# Reading a nanobody interface, mutant by mutant

The target, a DUF427 domain-containing protein from Spirochaetia: MAEHYAEIQKVEGPFRVEYNGNVLAESDYAMELQEYHPSYEFQPVYYLPDSALHKDEFQSNDHQTSCPIKGKAAYLDLKLDGETVENIAWTYPNPLESARELENTYAFDPAKKVKIFRNGEQITRWGIRKKS

The starting nanobody: EVQLVESGGGLVQPGGSLRLSCAASGFTLSKRVNSWVRQAPGKGLEWIGTIDQDGTTDYNPSLKSLVTISRDNSKNTLYLQMNSLRAEDTATYYCAAFPAVTDDTSVPPMFYWGQGTTVTVSS

The two are predicted to dock like this:
């Protein structure tokens, strides 16, 4: 089987997202996106519900990307008193059917110096690894 | 601005050959694992092959004799050569760039995908 696909499930938190000591989001749960590939293991990505975001600091922008599994992504900037962190988070406003459970959820980019915690432990592994 | 743009798709006759290109901008292809996948009408995504940061390729066993993946780092471009095409190879072809797993918390989890290019194999 040489199929590349994703499964999404609700997982328990608590989850917390921080930037420079500021809490950007908190949730009791997240939607875990797990991609599957014949030769690679994918680390999961966690998507927090809209209600979890501390929305005062975020602004939508015009950046868009596409994924054949999830659909077209839209991005948020973080704006904190004179500092702008572009594309700190993304969301799928109209996800493809296979990813409909990501509707109204947001994922954060750790390369933007965001820290993401689950059960008080920072998530530090990202990306893909070839299966043994 | 990160972008992957596929090109080279179109109509081709059975038995023909085609080379697809995937031009990257805003990041360096060779710092990620690069992949080609395809989606035939009504089907899921089928993995074609992968080229890693060192240039080592790995292929879907069922396609291995028909395809070749290469990368020109000076042009930041990924290629897919396809030979002996059949009707079943009709699909939208996507390129992607994935971060390799590391202990470095600065490695972004974002997967970069192209928009796809359509190949139709038909008489």
């Amino acid at each position: 089987m040489a199929e590349h696909y994703a499964e999404i499930q609700k997982v328990e938190g608590p989850f917390r997202v921080e930037y420079n000591g500021n809490v950007l989001a908190e949730s009791d749960y997240a939607m875990e996106l797990q991609e599957y590939h014949p030769s690679y293991e994918f680390q999961p990505v966690y998507y927090l519900p809209d209600s979890a975001l501390h929305k005062d600091e975020f602004q939508s922008n015009d950046h868009q990307t596409s994924c054949p599994i999830k659909g077209k992504a839209a991005y948020l900037d973080l704006k904190l008193d004179g500092e702008t962190v572009e594309n700190i988070a993304w969301t799928y406003p109209n996800p493809l059917e296979s990813a409909r459970e990501l509707e109204n959820t947001y994922a954060f980019d750790p390369a933007k110096k965001v820290k993401i915690f689950r059960n008080g432990e920072q998530i530090t592994r990202w990306g893909i690894r070839k299966k043994s | 601005e990160v972008q992957l743009v596929e090109s080279g798709g179109g109509l081709v006759q059975p038995g023909g050959s085609l080379r697809l290109s995937c031009a990257a901008s805003g990041f360096t292809l060779s710092k990620r694992v690069n992949s080609w996948v395809r989606q035939a009408p009504g089907k899921g995504l089928e993995w074609i092959g992968t080229i890693d940061q060192d240039g080592t390729t790995d292929y879907n066993p069922s396609l291995k004799s028909l395809v070749t993946i290469s990368r020109d780092n000076s042009k930041n471009t990924l290629y897919l050569q396809m030979n002996s095409l059949r009707a079943e190879d009709t699909a939208t072809y996507y390129c992607a760039a994935f971060p390799a797993v590391t202990d470095d918390t600065s490695v972004p989890p974002m997967f970069y995908w192209g928009q796809g290019t359509t190949v139709t194999v038909s008489s």

The site on the target includes the aromatic residues Tyr40 and Phe42, the first few residues of the chain, and a largely basic stretch from Thr124 to Lys130. Numbering is sequential along each chain, and residues not marked as the target's belong to the binder.

All structures and outcomes here are computed rather than measured. Each mutant is compared with its parent, the best design so far, which is replaced only when a mutant improves on it.

## Mutant 1

Is binding lost with phenylalanine in place of Asp58, in CDR2?

Prediction: Yes, binding declines. Asp58 forms a salt bridge with target Lys130. The ring can lie against that lysine but offers no opposite charge, which probably explains the loss.

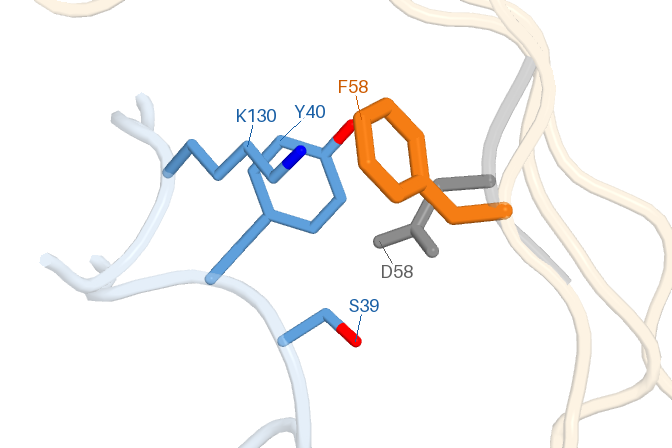
Phenylalanine (orange) in place of Asp58 (gray), with target Ser39, Tyr40 and Lys130 (blue). Dashes in these pictures mark polar contacts in a single prediction; only those that persist from model to model count as bonds in the text.

## Mutant 2

Would you expect tyrosine in place of Asp58 to loosen the binder's hold?

Prediction: Yes, it loosens. Again the salt bridge to target Lys130 gives way to simple packing, although Thr105 gains contact with target Trp126. A hydroxyl seems no substitute for a negative charge.

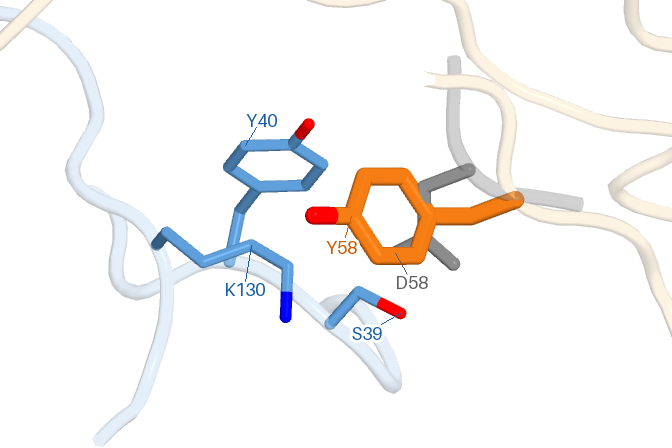
Tyrosine in place of Asp58, with target Ser39, Tyr40 and Lys130.

## Mutant 3

What does glutamate in place of Val101, in CDR3, do to the interaction?

Prediction: It tightens the interaction greatly, and this mutant becomes the parent. Valine rests against target Gln43, Ile128 and Arg129. Glutamate keeps the backbone hydrogen bond to target Ile128, while adding a hydrogen bond to target Gln43 and salt bridges to target Arg125 and Arg129.

Nearby, Thr102, Thr105 and Val107 pick up contacts with target Trp126. Pairing an acid with the arginines plausibly anchors this part of the loop.

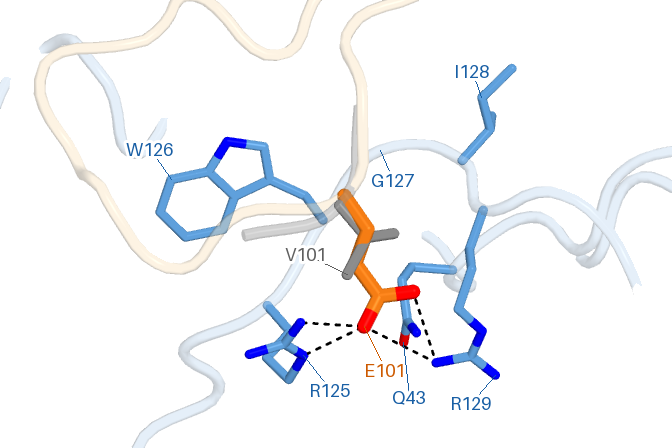
Glutamate in place of Val101, with target Gln43 and Arg125 through Arg129.

## Mutant 4

Which direction does binding move with serine in place of Phe98, in CDR3?

Prediction: Sharply downward. Phe98 nestles among target His4, Phe42 and Ile128. The mutant cannot be placed reliably on the target, so its contacts are unknown, but a small polar side chain presumably cannot replace the ring's packing.

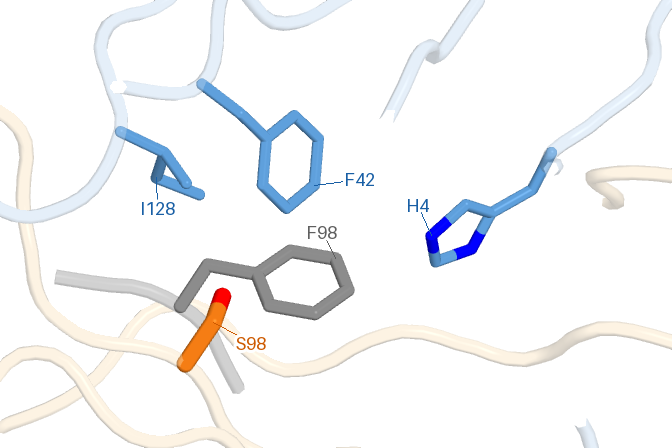
Serine in place of Phe98, with target His4, Phe42 and Ile128.

## Mutant 5

Is serine in place of Phe111, in CDR3, predicted to strengthen or weaken binding?

Prediction: Neither; binding stays about the same. Phe111 lies against target Glu35, Phe42 and Ile128, whereas serine only grazes target Phe42. Pro99 gains contact with target Gly127. Despite its contacts, this ring appears dispensable.

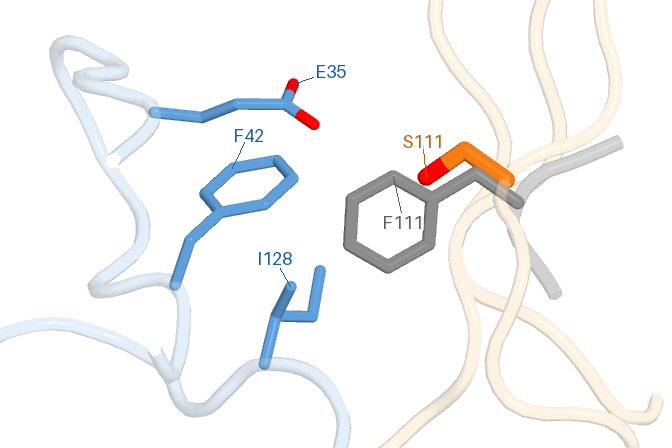
Serine in place of Phe111, with target Glu35, Phe42 and Ile128.

## Mutant 6

Weaker or stronger: the binder with leucine in place of Phe111?

Prediction: Weaker. Leucine keeps only the contact with target Phe42. Phe98 now reaches target His37, but Glu101 lets go of target Gln43, and Trp47 of target Ser39. Since serine is tolerated, these indirect losses may matter more than the missing ring.

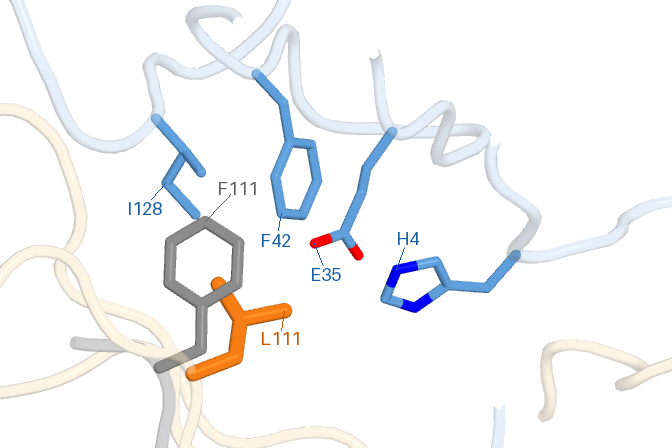
Leucine in place of Phe111, with target His4, Glu35, Phe42 and Ile128.

## Mutant 7

Is binding lost with glutamate in place of Phe111?

Prediction: Yes, binding declines. Glutamate trades the ring's packing for a salt bridge to target Lys70, but sits close to target Glu35. Repulsion between the acids likely outweighs the new pairing.

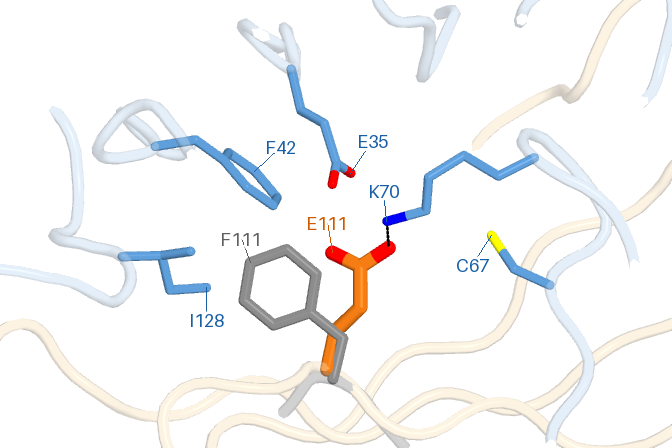
Glutamate in place of Phe111, with target Glu35, Phe42 and Lys70.

## Mutant 8

Would you expect asparagine in place of Pro99 and alanine in place of Pro108, both in CDR3, to loosen the hold?

Prediction: Yes, it loosens greatly. Position 99 loses its backbone hydrogen bond to target Ile128, while position 108 makes only faint contact before and after. The binder shifts, with Phe98 and Ala100 meeting target Tyr40 as Thr50 leaves it. Proline's rigidity may shape the loop, but neither substitution can be blamed alone.

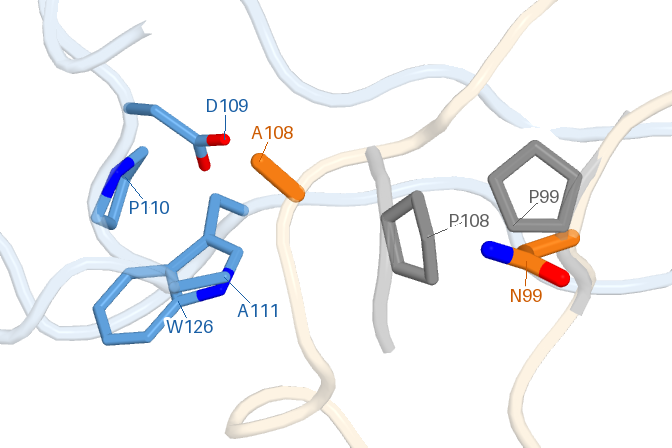
Asparagine and alanine in place of Pro99 and Pro108, with the parent laid onto the new pose beside target Asp109, Pro110, Ala111 and Trp126.

## Mutant 9

What does serine in place of Asp103, in CDR3, do to the interaction?

Prediction: Nothing notable; the interaction holds. Aspartate leans on target Thr124, and serine brushes target Thr124, Arg125 and Trp126. An acid seems optional here, even beside the basic stretch.

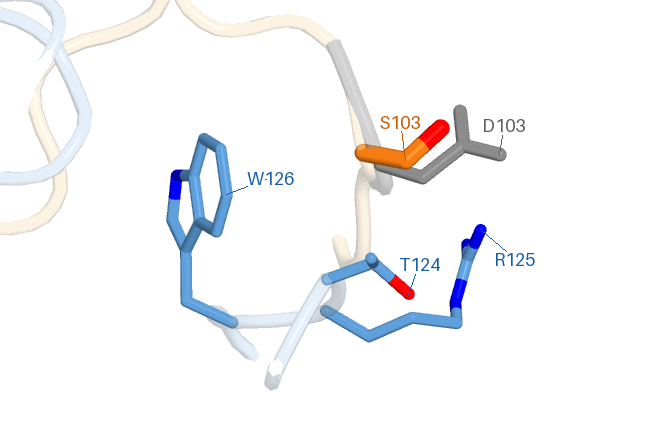
Serine in place of Asp103, with target Thr124, Arg125 and Trp126.

## Mutant 10

Which direction does binding move with asparagine in place of Thr56, in CDR2?

Prediction: Upward, so Asn56 joins Glu101 in the parent. Neither threonine nor asparagine touches the target consistently, and the contacts do not explain the gain.

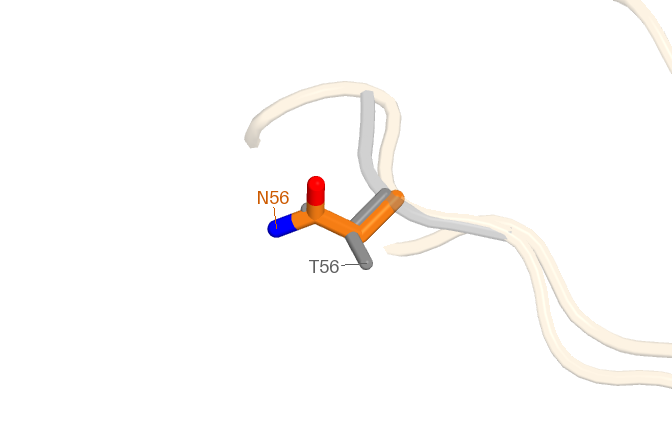
Asparagine in place of Thr56, with no target residue close enough to draw.

## Mutant 11

Is the CDR3 mutant with methionine in place of Pro99 and threonine in place of Asp104 predicted to bind more strongly or more weakly?

Prediction: Far more weakly. In the parent, Pro99 bonds to the backbone of target Ile128, and Asp104 only skims target Trp126. The mutant yields no trustworthy bound arrangement. Suspicion falls on losing Pro99, as in mutant 8, though it is never replaced alone.

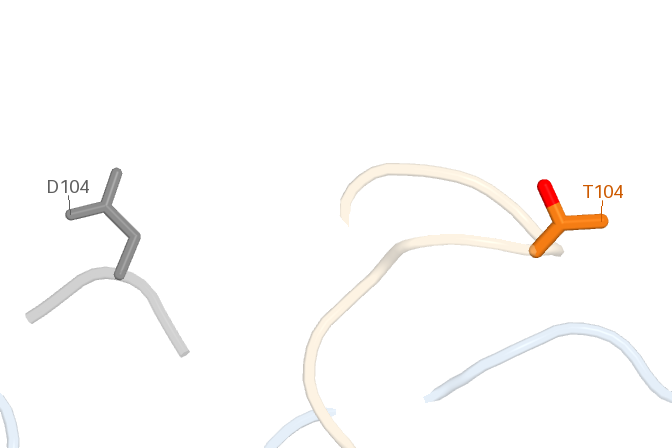
Threonine in place of Asp104, laid onto the parent's pose, with no target residue close enough to draw.

## Mutant 12

Weaker or stronger: the binder with leucine in place of Thr50, in CDR2?

Prediction: Weaker. Both side chains sit against target Tyr40, so the contacts leave this unexplained. Leucine's bulk or lack of a hydroxyl might be responsible.

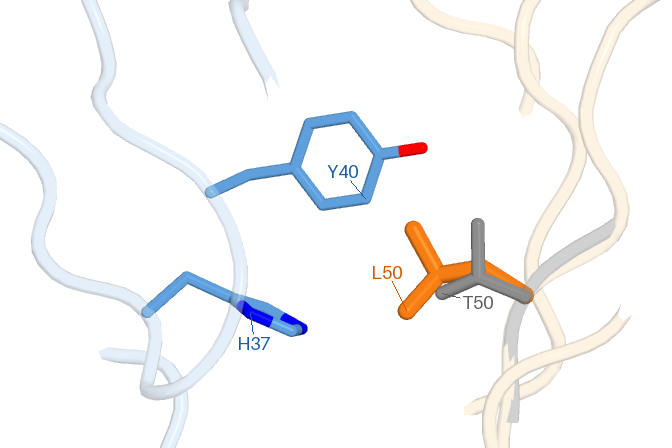
Leucine in place of Thr50, with target His37 and Tyr40.

## Mutant 13

Is binding lost with leucine in place of Ala100 and valine in place of Glu101, both in CDR3?

Prediction: Yes, binding declines. Position 100 hardly meets the target either way. Valine lies along the target's basic stretch but forfeits the salt bridges and the hydrogen bond to target Gln43, while Thr102 and Val107 lose contacts with target Trp126. Mutant 3 points to the missing glutamate as the likely cause.

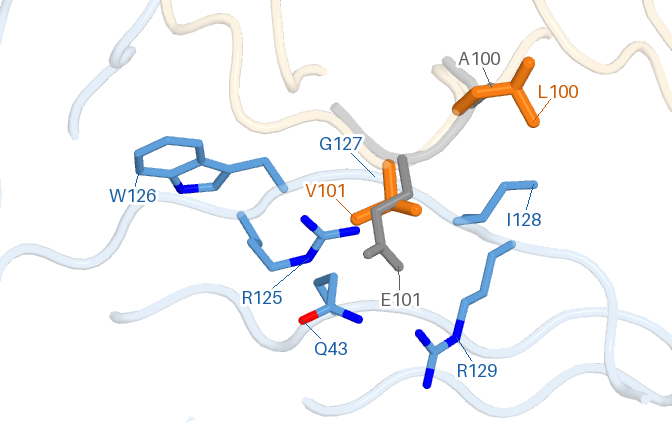
Leucine and valine in place of Ala100 and Glu101, with target Gln43 and Arg125 through Arg129.

## Mutant 14

Would you expect tryptophan in place of Val107, in CDR3, to loosen the hold?

Prediction: Yes, it loosens. The backbone of Val107 hydrogen-bonds to target Trp126. Tryptophan loses that bond and scarcely reaches target Ala111, and Thr102 no longer packs against target Trp126. The large ring may distort the loop.

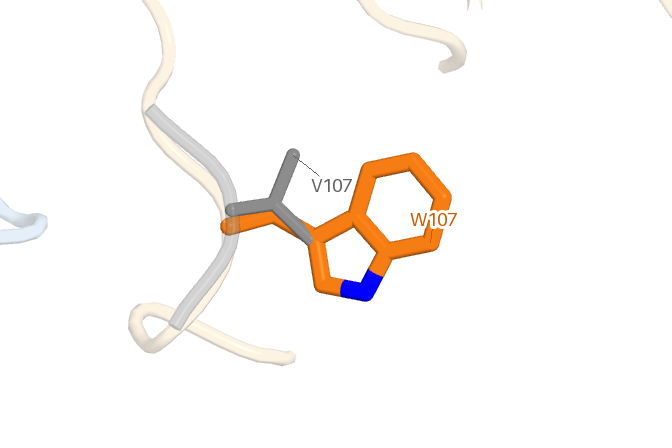
Tryptophan in place of Val107, with no target residue close enough to draw.

## Mutant 15

What do isoleucine in place of Glu101 and aspartate in place of Thr105, both in CDR3, do to the interaction?

Prediction: They loosen it. Position 101 leaves the target's arginines for target Tyr40 and Ile128, and position 105 goes from glancing contacts to resting on target Thr124. Pro99 and Thr102 lose their backbone hydrogen bonds to the target. An acid at 105 apparently cannot stand in for one at 101.

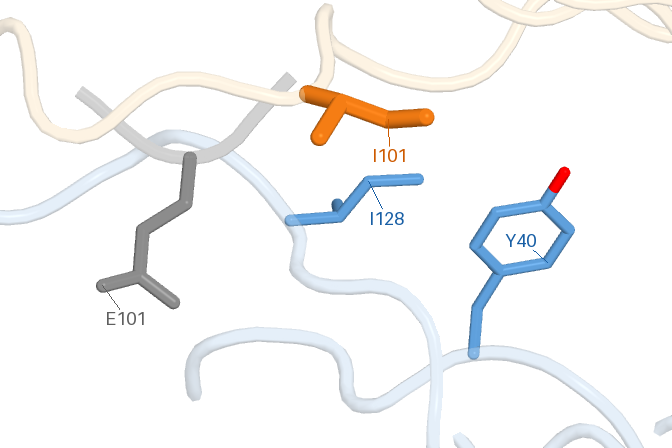
Isoleucine in place of Glu101, with the parent laid onto the new pose beside target Tyr40 and Ile128.

## Mutant 16

Which direction does binding move with arginine in place of Ser35, in CDR1?

Prediction: Steeply downward. Serine lightly touches target His37, and the mutant has no dependable placement. There may be no room here for a long, charged side chain.

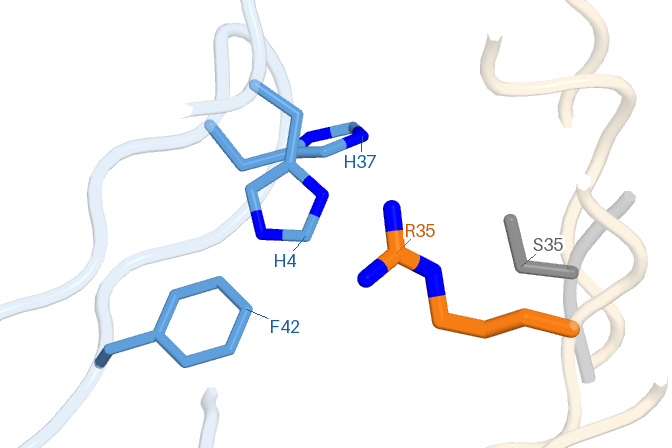
Arginine in place of Ser35, with target His4, His37 and Phe42.

## Mutant 17

Are isoleucine in place of Val33, in CDR1, and histidine in place of Phe111 together predicted to strengthen or weaken binding?

Prediction: They strengthen it, and both are kept. Isoleucine meets target Tyr40 and Ile128 as valine does, with a little more nonpolar bulk. Histidine gives up target Ile128 but stays against target Phe42 and hydrogen-bonds to target Glu35, which phenylalanine's ring cannot do. Either substitution, or both, could account for the gain.

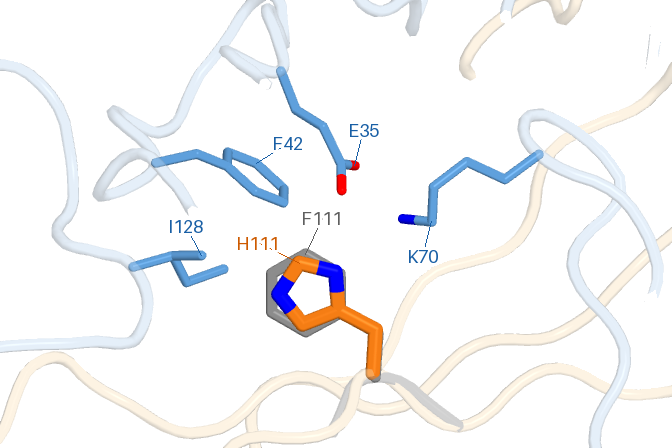
Histidine in place of Phe111, with target Glu35, Phe42, Lys70 and Ile128.

## What this target wants

The best design is mutant 17, carrying Ile33, Asn56, Glu101 and His111. It is predicted to bind far better than the starting nanobody, and its interface is modelled with confidence.

Its sequence: EVQLVESGGGLVQPGGSLRLSCAASGFTLSKRINSWVRQAPGKGLEWIGTIDQDGNTDYNPSLKSLVTISRDNSKNTLYLQMNSLRAEDTATYYCAAFPAETDDTSVPPMHYWGQGTTVTVSS

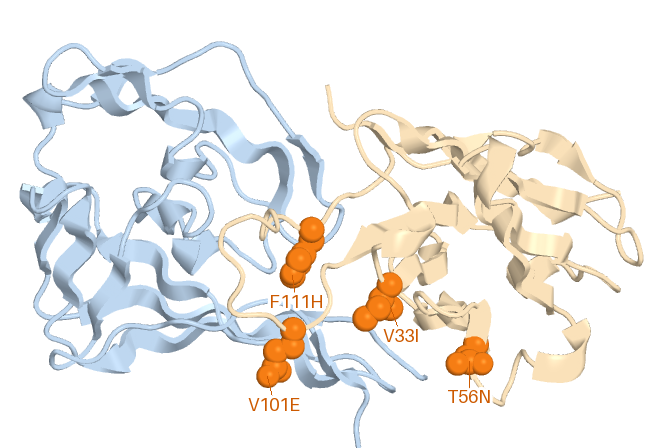
The final complex, with the target pale blue, the binder pale orange and the side chains that differ from the start as orange spheres.

The predictions favor well-placed acids: glutamate at 101 for target Arg125 and Arg129, and aspartate at 58 for target Lys130. They also favor keeping the Phe98 ring among target His4, Phe42 and Ile128, and combining nonpolar Ile33 with hydrogen-bonding His111. Asn56 is preferred for no visible reason.

CDR3 forms backbone hydrogen bonds with target Trp126 and Ile128, and the favored designs retain Pro99, Val107 and Pro108, which may preserve its shape. Framework residues Leu45, Trp47 and Trp113 also line the modelled interface, though no mutant tests them.

Serine is tolerated at 103 and 111. The predictions disfavor aromatic rings at 58, nonpolar side chains at 101, glutamate or leucine at 111, and the larger side chains tried at 35, 50 and 107.